Scientist: The target is a peptidase inhibitor family I36 protein from Streptomyces, or possibly one domain of it: ALVAAALGLVMLQDAPSAEAAQGYERCPIGHACFFSERDGQGEMCGWYDDEEDWQKGIIVCDWGRDSAPRSAVNNGYQGDPLDDVQYYRGAAYEEPLGCLQSNEARNLSPVAVRSLKWLPDC

The starting design is a 69-residue minibinder: QEPDQVVPFYSVKTGEQVGSLVVTNGRPTVTLTNMDEEDLESILENNPLTDEEREMLRHIYRRMVEAQQ

Predicted starting complex, target first:
């Protein structure tokens, strides 16, 4: 389905231009979100707190079992003392892969992710 | 640059400012200083915050407490 941004933002991304409102804006405030496609496209999983195992936690990322995330955004709360997000290949915060600073959005190398943790600094 | 909304938070015990909510370009920022649980409950009860702002305030308060332990 087509999702339009309320503000009518024009975004130049690798995704098709007809989807200008999709992407990272789907990530609720306070969450870090990972997407199955580049530029915030595809399926989304999001977390407002630490997640020890994407596949067995309170919030399960179903598509992440079979697909690596391709993009991510840190839409965490401004003022949160733990406002950066480190993500890991293994469950239980094993094997760090990368870290998203507050307000950062970027495309990711297609490596499976199994946990994430909010930190004060990357 | 200029905020859309500024809500200062004051301690019920001391009257001193213990935090704020500032909204700039639709994006809220909550800053907390020396707020305790009694202050939090009073602020939640006595300010016209949206449900989302309440959730944000509670979340940031919890993390502030955790960072001090």

Where do they meet?

Colleague: Mostly on the target's loops, around Y48, D49 and the stretch from G76 to L82. The binder's third strand lies along target Q78, making a backbone hydrogen bond through V30. Its second helix presents M56, H59, I60, R62 and R63 to the loops. Every structure and outcome here is a computed view of the interface, with no laboratory measurement behind it.

Scientist: Take the starting sequence as the working design. Is the R62→E mutant predicted to retain less affinity?

Colleague: No, it retains about the same. Binder R62 forms a salt bridge with target D49, while glutamate finds no steady contact. Since even reversing the charge is tolerated, that bridge probably contributes little. The working design keeps R62.

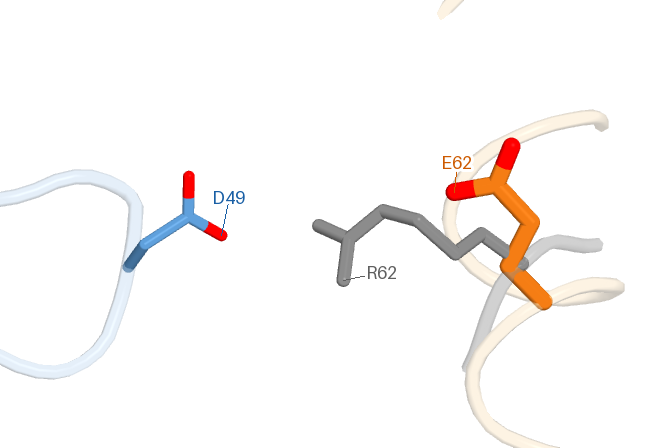
R62→E beside target D49, with the old side chain in gray, the new one in orange and target residues in blue. Here and below, any dashes link polar atoms that lie close in one sampled model; the description keeps to bonds found in a majority of the models.

Scientist: Should M56→F be considered a gain in predicted binding?

Colleague: No, it loses a great deal. M56, on the second helix, rests against target Y77, and with phenylalanine the complex cannot be placed reliably. A flexible methionine may fit against that tyrosine where a rigid ring cannot. M56 stays.

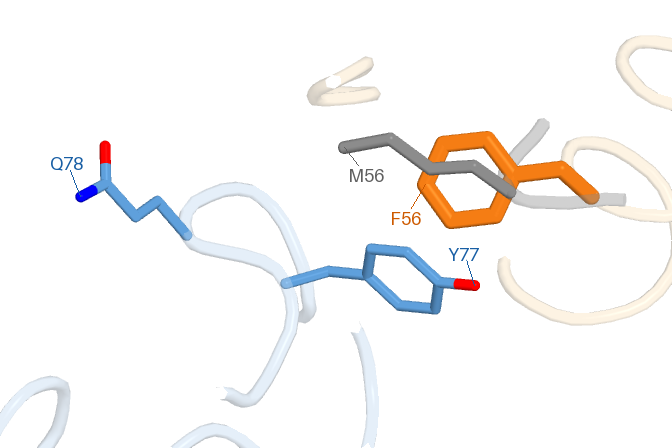
M56→F with target Y77 and Q78.

Scientist: Would V12→P make the modelled binding worse or better?

Colleague: Neither, really. Position 12 lies in a binder loop, and neither side chain holds on to the target. Elsewhere, binder T29 picks up a hydrogen bond to target Q78, without evident benefit. The mutation is not carried forward.

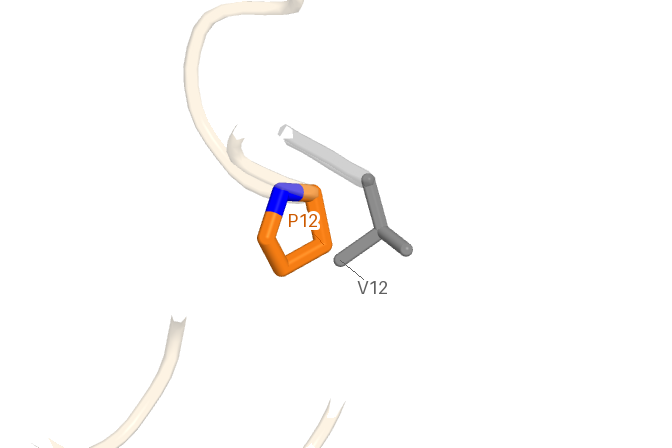
V12→P, with no target residue close enough to draw.

Scientist: Does R63→Y leave less predicted affinity than the working design has?

Colleague: Yes, far less. Binder R63 forms salt bridges with target D49 and D80, hydrogen-bonds to the backbone of Y48 and L82, and packs against D80, P81, L82 and W118. The mutant has no dependable bound arrangement. Tyrosine's long, rigid side chain may fit poorly among these loops, so it is dropped.

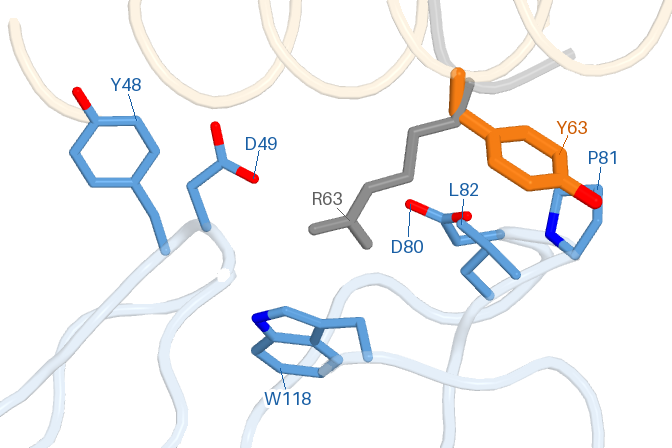
R63→Y with target Y48, D49, D80, P81, L82 and W118.

Scientist: Is I60→L expected to gain binding?

Colleague: No, it loses binding. Binder I60 sits against target Y77, G79 and D80, and with leucine the docking becomes uncertain. The two side chains are equally large and similarly hydrophobic, but isoleucine branches nearer the backbone, which suggests that shape matters here. I60 stays.

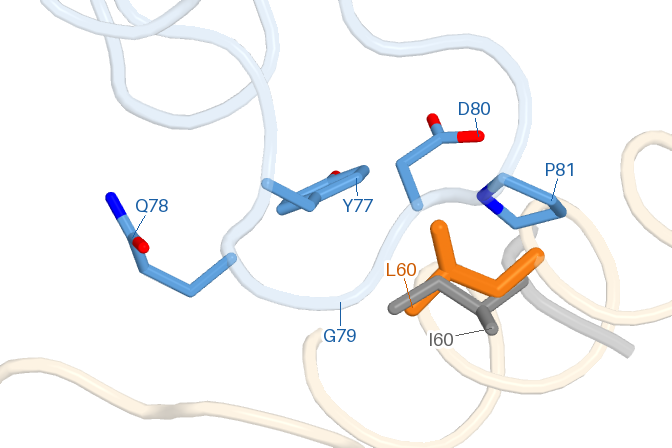
I60→L with target Y77, Q78, G79, D80 and P81.

Scientist: Would R63→M be worse or better for predicted binding?

Colleague: Much worse, and no convincing complex emerges. Methionine is long and flexible like arginine, but cannot donate a side-chain hydrogen bond. Hydrophobic packing alone is probably a poor substitute beside target D80. The working design is unchanged.

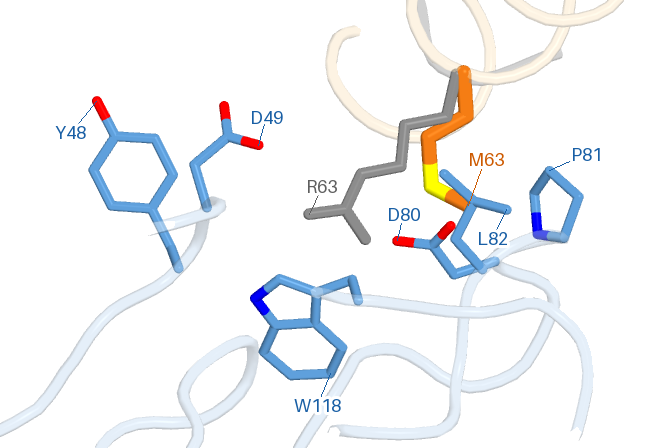
R63→M laid onto the earlier design's pose, with target Y48, D49, D80, P81, L82 and W118.

Scientist: Is the R27→Y mutant expected to hold less affinity?

Colleague: Yes, it holds less. From the binder's third strand, R27 hydrogen-bonds to target N75, N103 and the backbone of G76, and lies against Q78. With tyrosine, the binder's placement is in doubt. A single hydroxyl on a stiff ring presumably cannot replace arginine's spread of donors. R27 is retained.

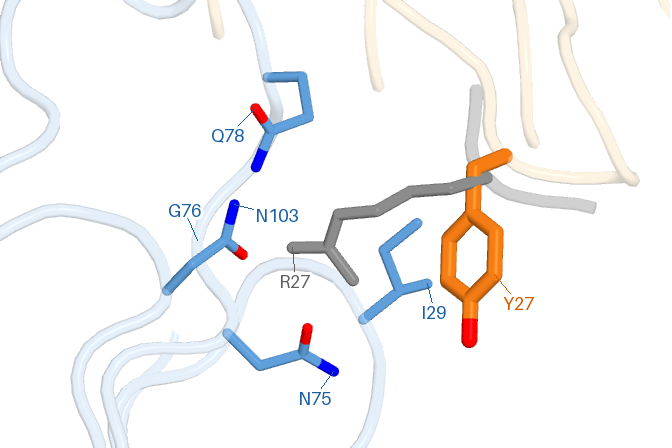
R27→Y with target I29, N75, G76, Q78 and N103.

Scientist: Does E55→A count as a predicted gain?

Colleague: No, it is roughly neutral. E55, on the binder's second helix, only grazes target Y77, and so does alanine. There seems to be little contact to lose, and the working design keeps its glutamate.

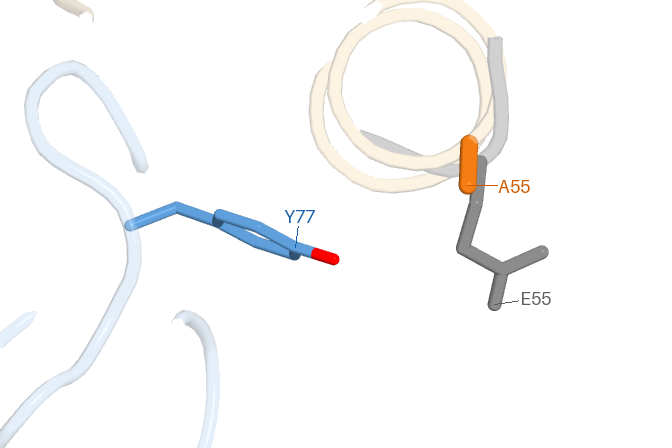
E55→A with target Y77.

Scientist: Would R62→K weaken or strengthen the computed binding?

Colleague: Neither. Lysine preserves the positive charge and the salt bridge with target D49. Glutamate does about as well without the bridge, so this binder position appears permissive. R62 remains.

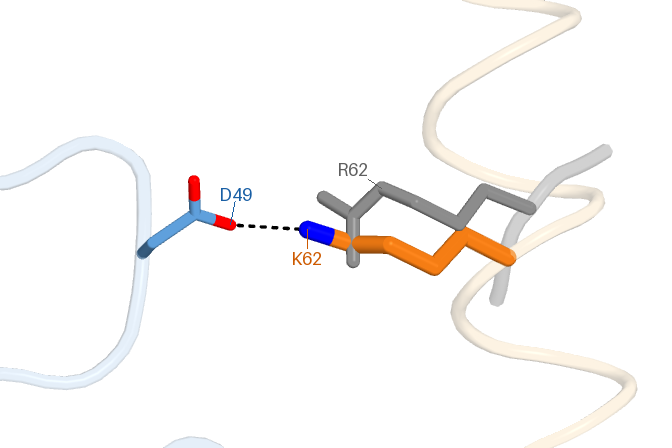
R62→K with target D49.

Scientist: Is less affinity predicted for I60→H?

Colleague: Yes, much less. Isoleucine's packing against target Y77, G79 and D80 gives way to a complex too uncertain to interpret. A flat, polar ring is probably a poor match for a surface that suits a compact aliphatic group. The mutation is discarded.

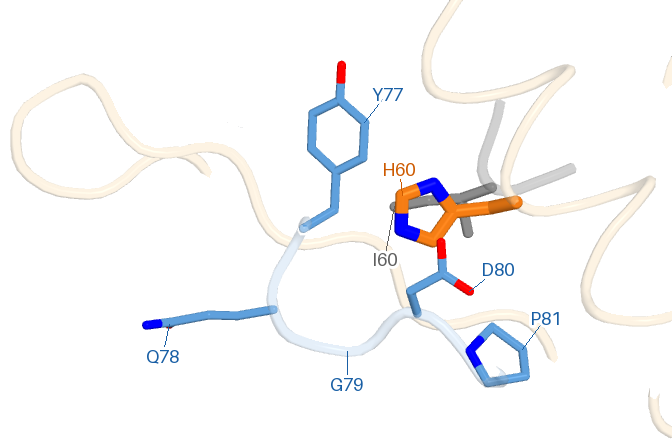
I60→H with target Y77, Q78, G79, D80 and P81.

Scientist: Should I60→Y be expected to gain binding?

Colleague: No, it loses heavily, again without a reliable placement, and is dropped too. Glycine has no side chain, so at target G79 the binder's helix meets the loop backbone directly. That may leave little room, which would fit both rings faring worse than leucine, and leucine worse than isoleucine.

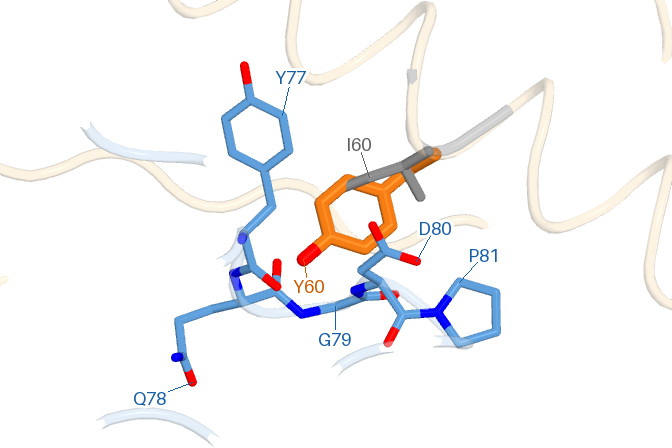
I60→Y laid onto the earlier design's pose, with target Y77, Q78, G79, D80 and P81.

Scientist: Would T29→S come out worse or better in predicted binding?

Colleague: About level. On the binder's third strand, serine packs against target Q78 as threonine does, so the extra methyl group seems dispensable. With nothing gained, T29 stays.

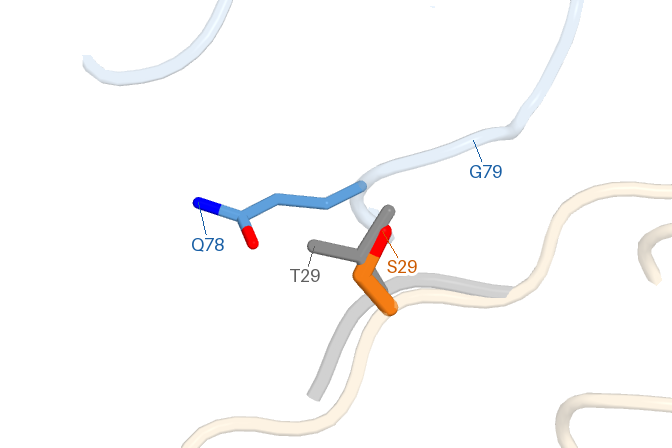
T29→S with target Q78 and G79.

Scientist: Does the R63→H mutant retain less predicted affinity?

Colleague: No, it holds far more, and becomes the working design. Histidine hydrogen-bonds to target D80 and packs against D80, P81 and L82. Gone are arginine's salt bridges, its bonds to the target backbone and its contact with W118. Elsewhere, binder I60 loses contact with target G79, while binder E66 settles against target L82 and comes near the like-charged D50.

Those contacts alone don't explain so large a gain. Perhaps histidine is compact enough to seat well while still bonding to D80, whereas tyrosine is too long and methionine lacks a donor.

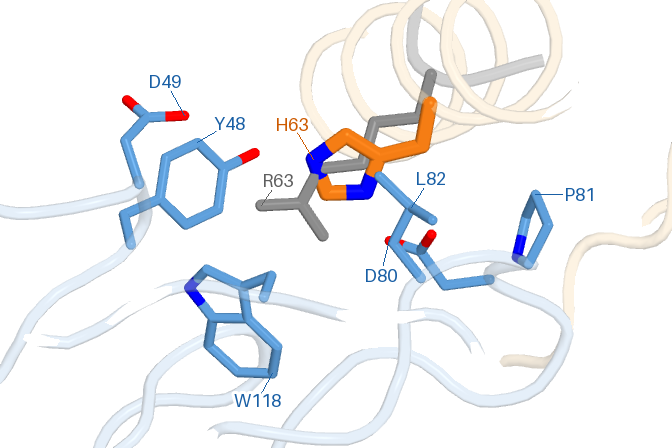
R63→H with target Y48, D49, D80, P81, L82 and W118.

Scientist: On top of H63, should A67→L be considered a predicted gain?

Colleague: Yes, it gains binding, and joins the working design. Near the end of the binder's second helix, alanine scarcely reaches target P81 and L82, while leucine packs against both. Covering that hydrophobic patch is the likely benefit. Binder E66 also gives up its contact with L82 and its closeness to target D50, which may ease some repulsion.

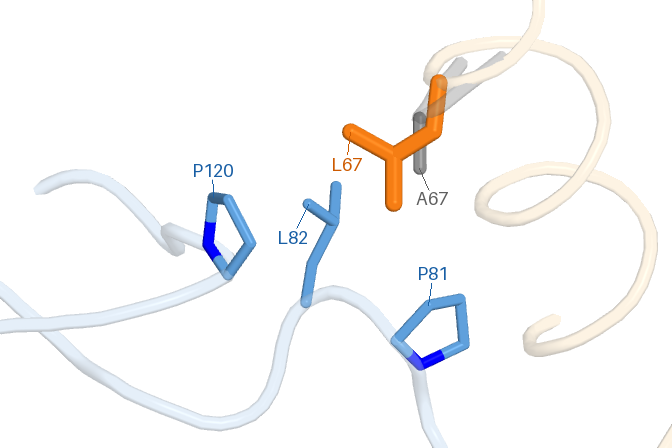
A67→L with target P81, L82 and P120.

Scientist: Would M64→L make this working design worse or better at binding, as modelled?

Colleague: Neither. Both side chains merely brush target P81 from the second helix, so swapping one hydrophobic group for another seems to matter little. The hydrogen bond from binder T29 to target Q78 appears here too, again with no clear advantage. M64 is kept.

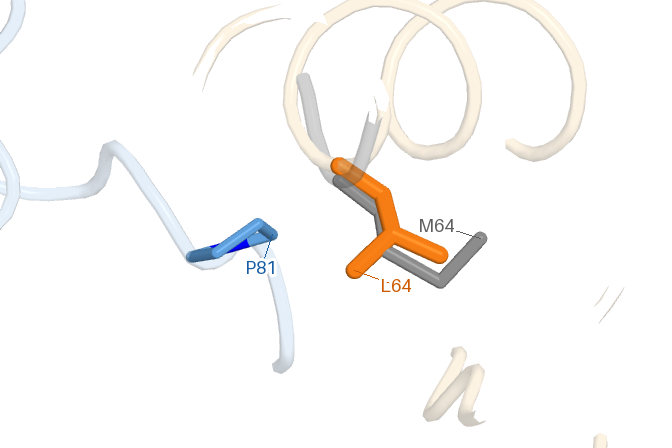
M64→L with target P81.

Scientist: Is R54→K expected to retain less affinity?

Colleague: No, about the same. Although position 54 belongs to the binder's second helix, neither arginine nor lysine keeps a contact with the target, and the charge is unchanged. The mutation is left out.

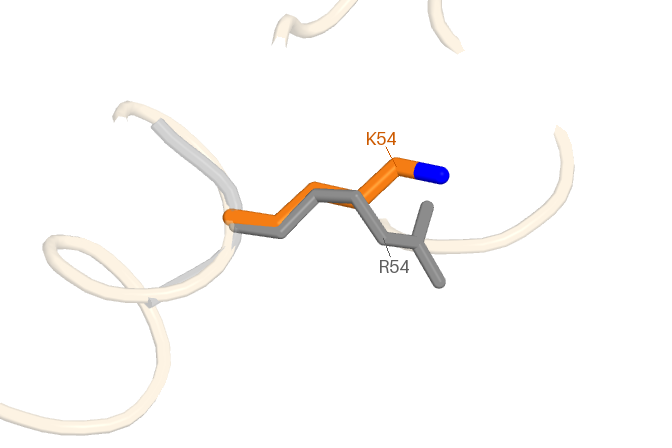
R54→K, with no target residue close enough to draw.

Scientist: Is Y61→H a gain in computed binding?

Colleague: No, binding is essentially neutral. Neither ring engages the target steadily from this position on the same helix, which probably explains the indifference. The working design keeps Y61.

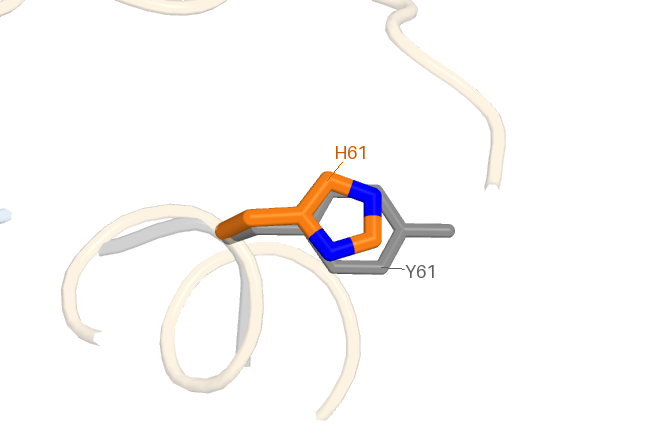
Y61→H, with no target residue close enough to draw.

Scientist: Which design comes out best overall?

Colleague: The one carrying R63→H and A67→L. It is predicted to bind far better than the start, and its interface is modelled with confidence. Its sequence is: QEPDQVVPFYSVKTGEQVGSLVVTNGRPTVTLTNMDEEDLESILENNPLTDEEREMLRHIYRHMVELQQ

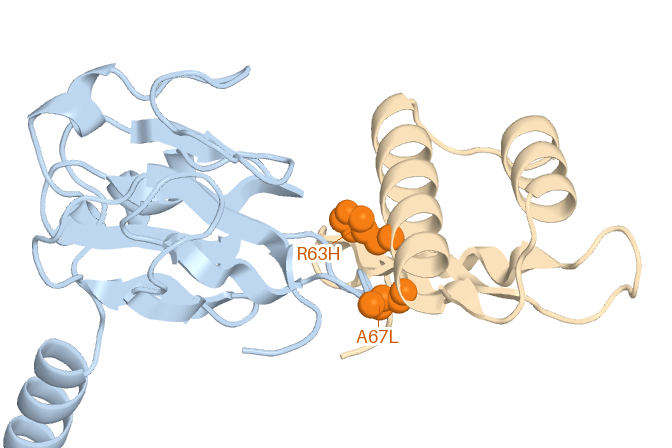
The whole final complex, with the target in pale blue, the binder in pale orange and the side chains that differ from the start as orange spheres.

Scientist: So what does this target want from a binder?

Colleague: The predictions favor a strand and a helix that together hold the target's N75 to L82 stretch. On the binder's strand, they favor a long hydrogen-bond donor at 27, where arginine reaches target N75 and the G76 backbone. Next to it, P28 rests on target I29, threonine or serine at 29 lies against target Q78, and V30 pairs with that residue's backbone.

On the binder's helix, they favor flexible methionine at 56 against target Y77, and branched isoleucine at 60 against Y77 and D80. Position 63 does best with histidine, a compact polar ring that bonds to D80 and packs on P81 and L82. Position 67 benefits from a hydrophobic side chain long enough to reach that same pair, as leucine is. Binder H59 lies against target Y48 and Y77, though no mutant tests it. Binder E55 bonds to Y48 in the final complex, but its neutral alanine mutant comes from the starting design, so that bond's value is unknown.

The predictions argue against tyrosine at binder position 27, phenylalanine at 56, leucine, histidine or tyrosine at 60, and tyrosine or methionine at 63. The substitutions tried at 12, 54, 61, 62 and 64 make little difference. Salt bridges to target D49 appear optional, and a close fit along the loop from Y77 to L82 seems to matter more.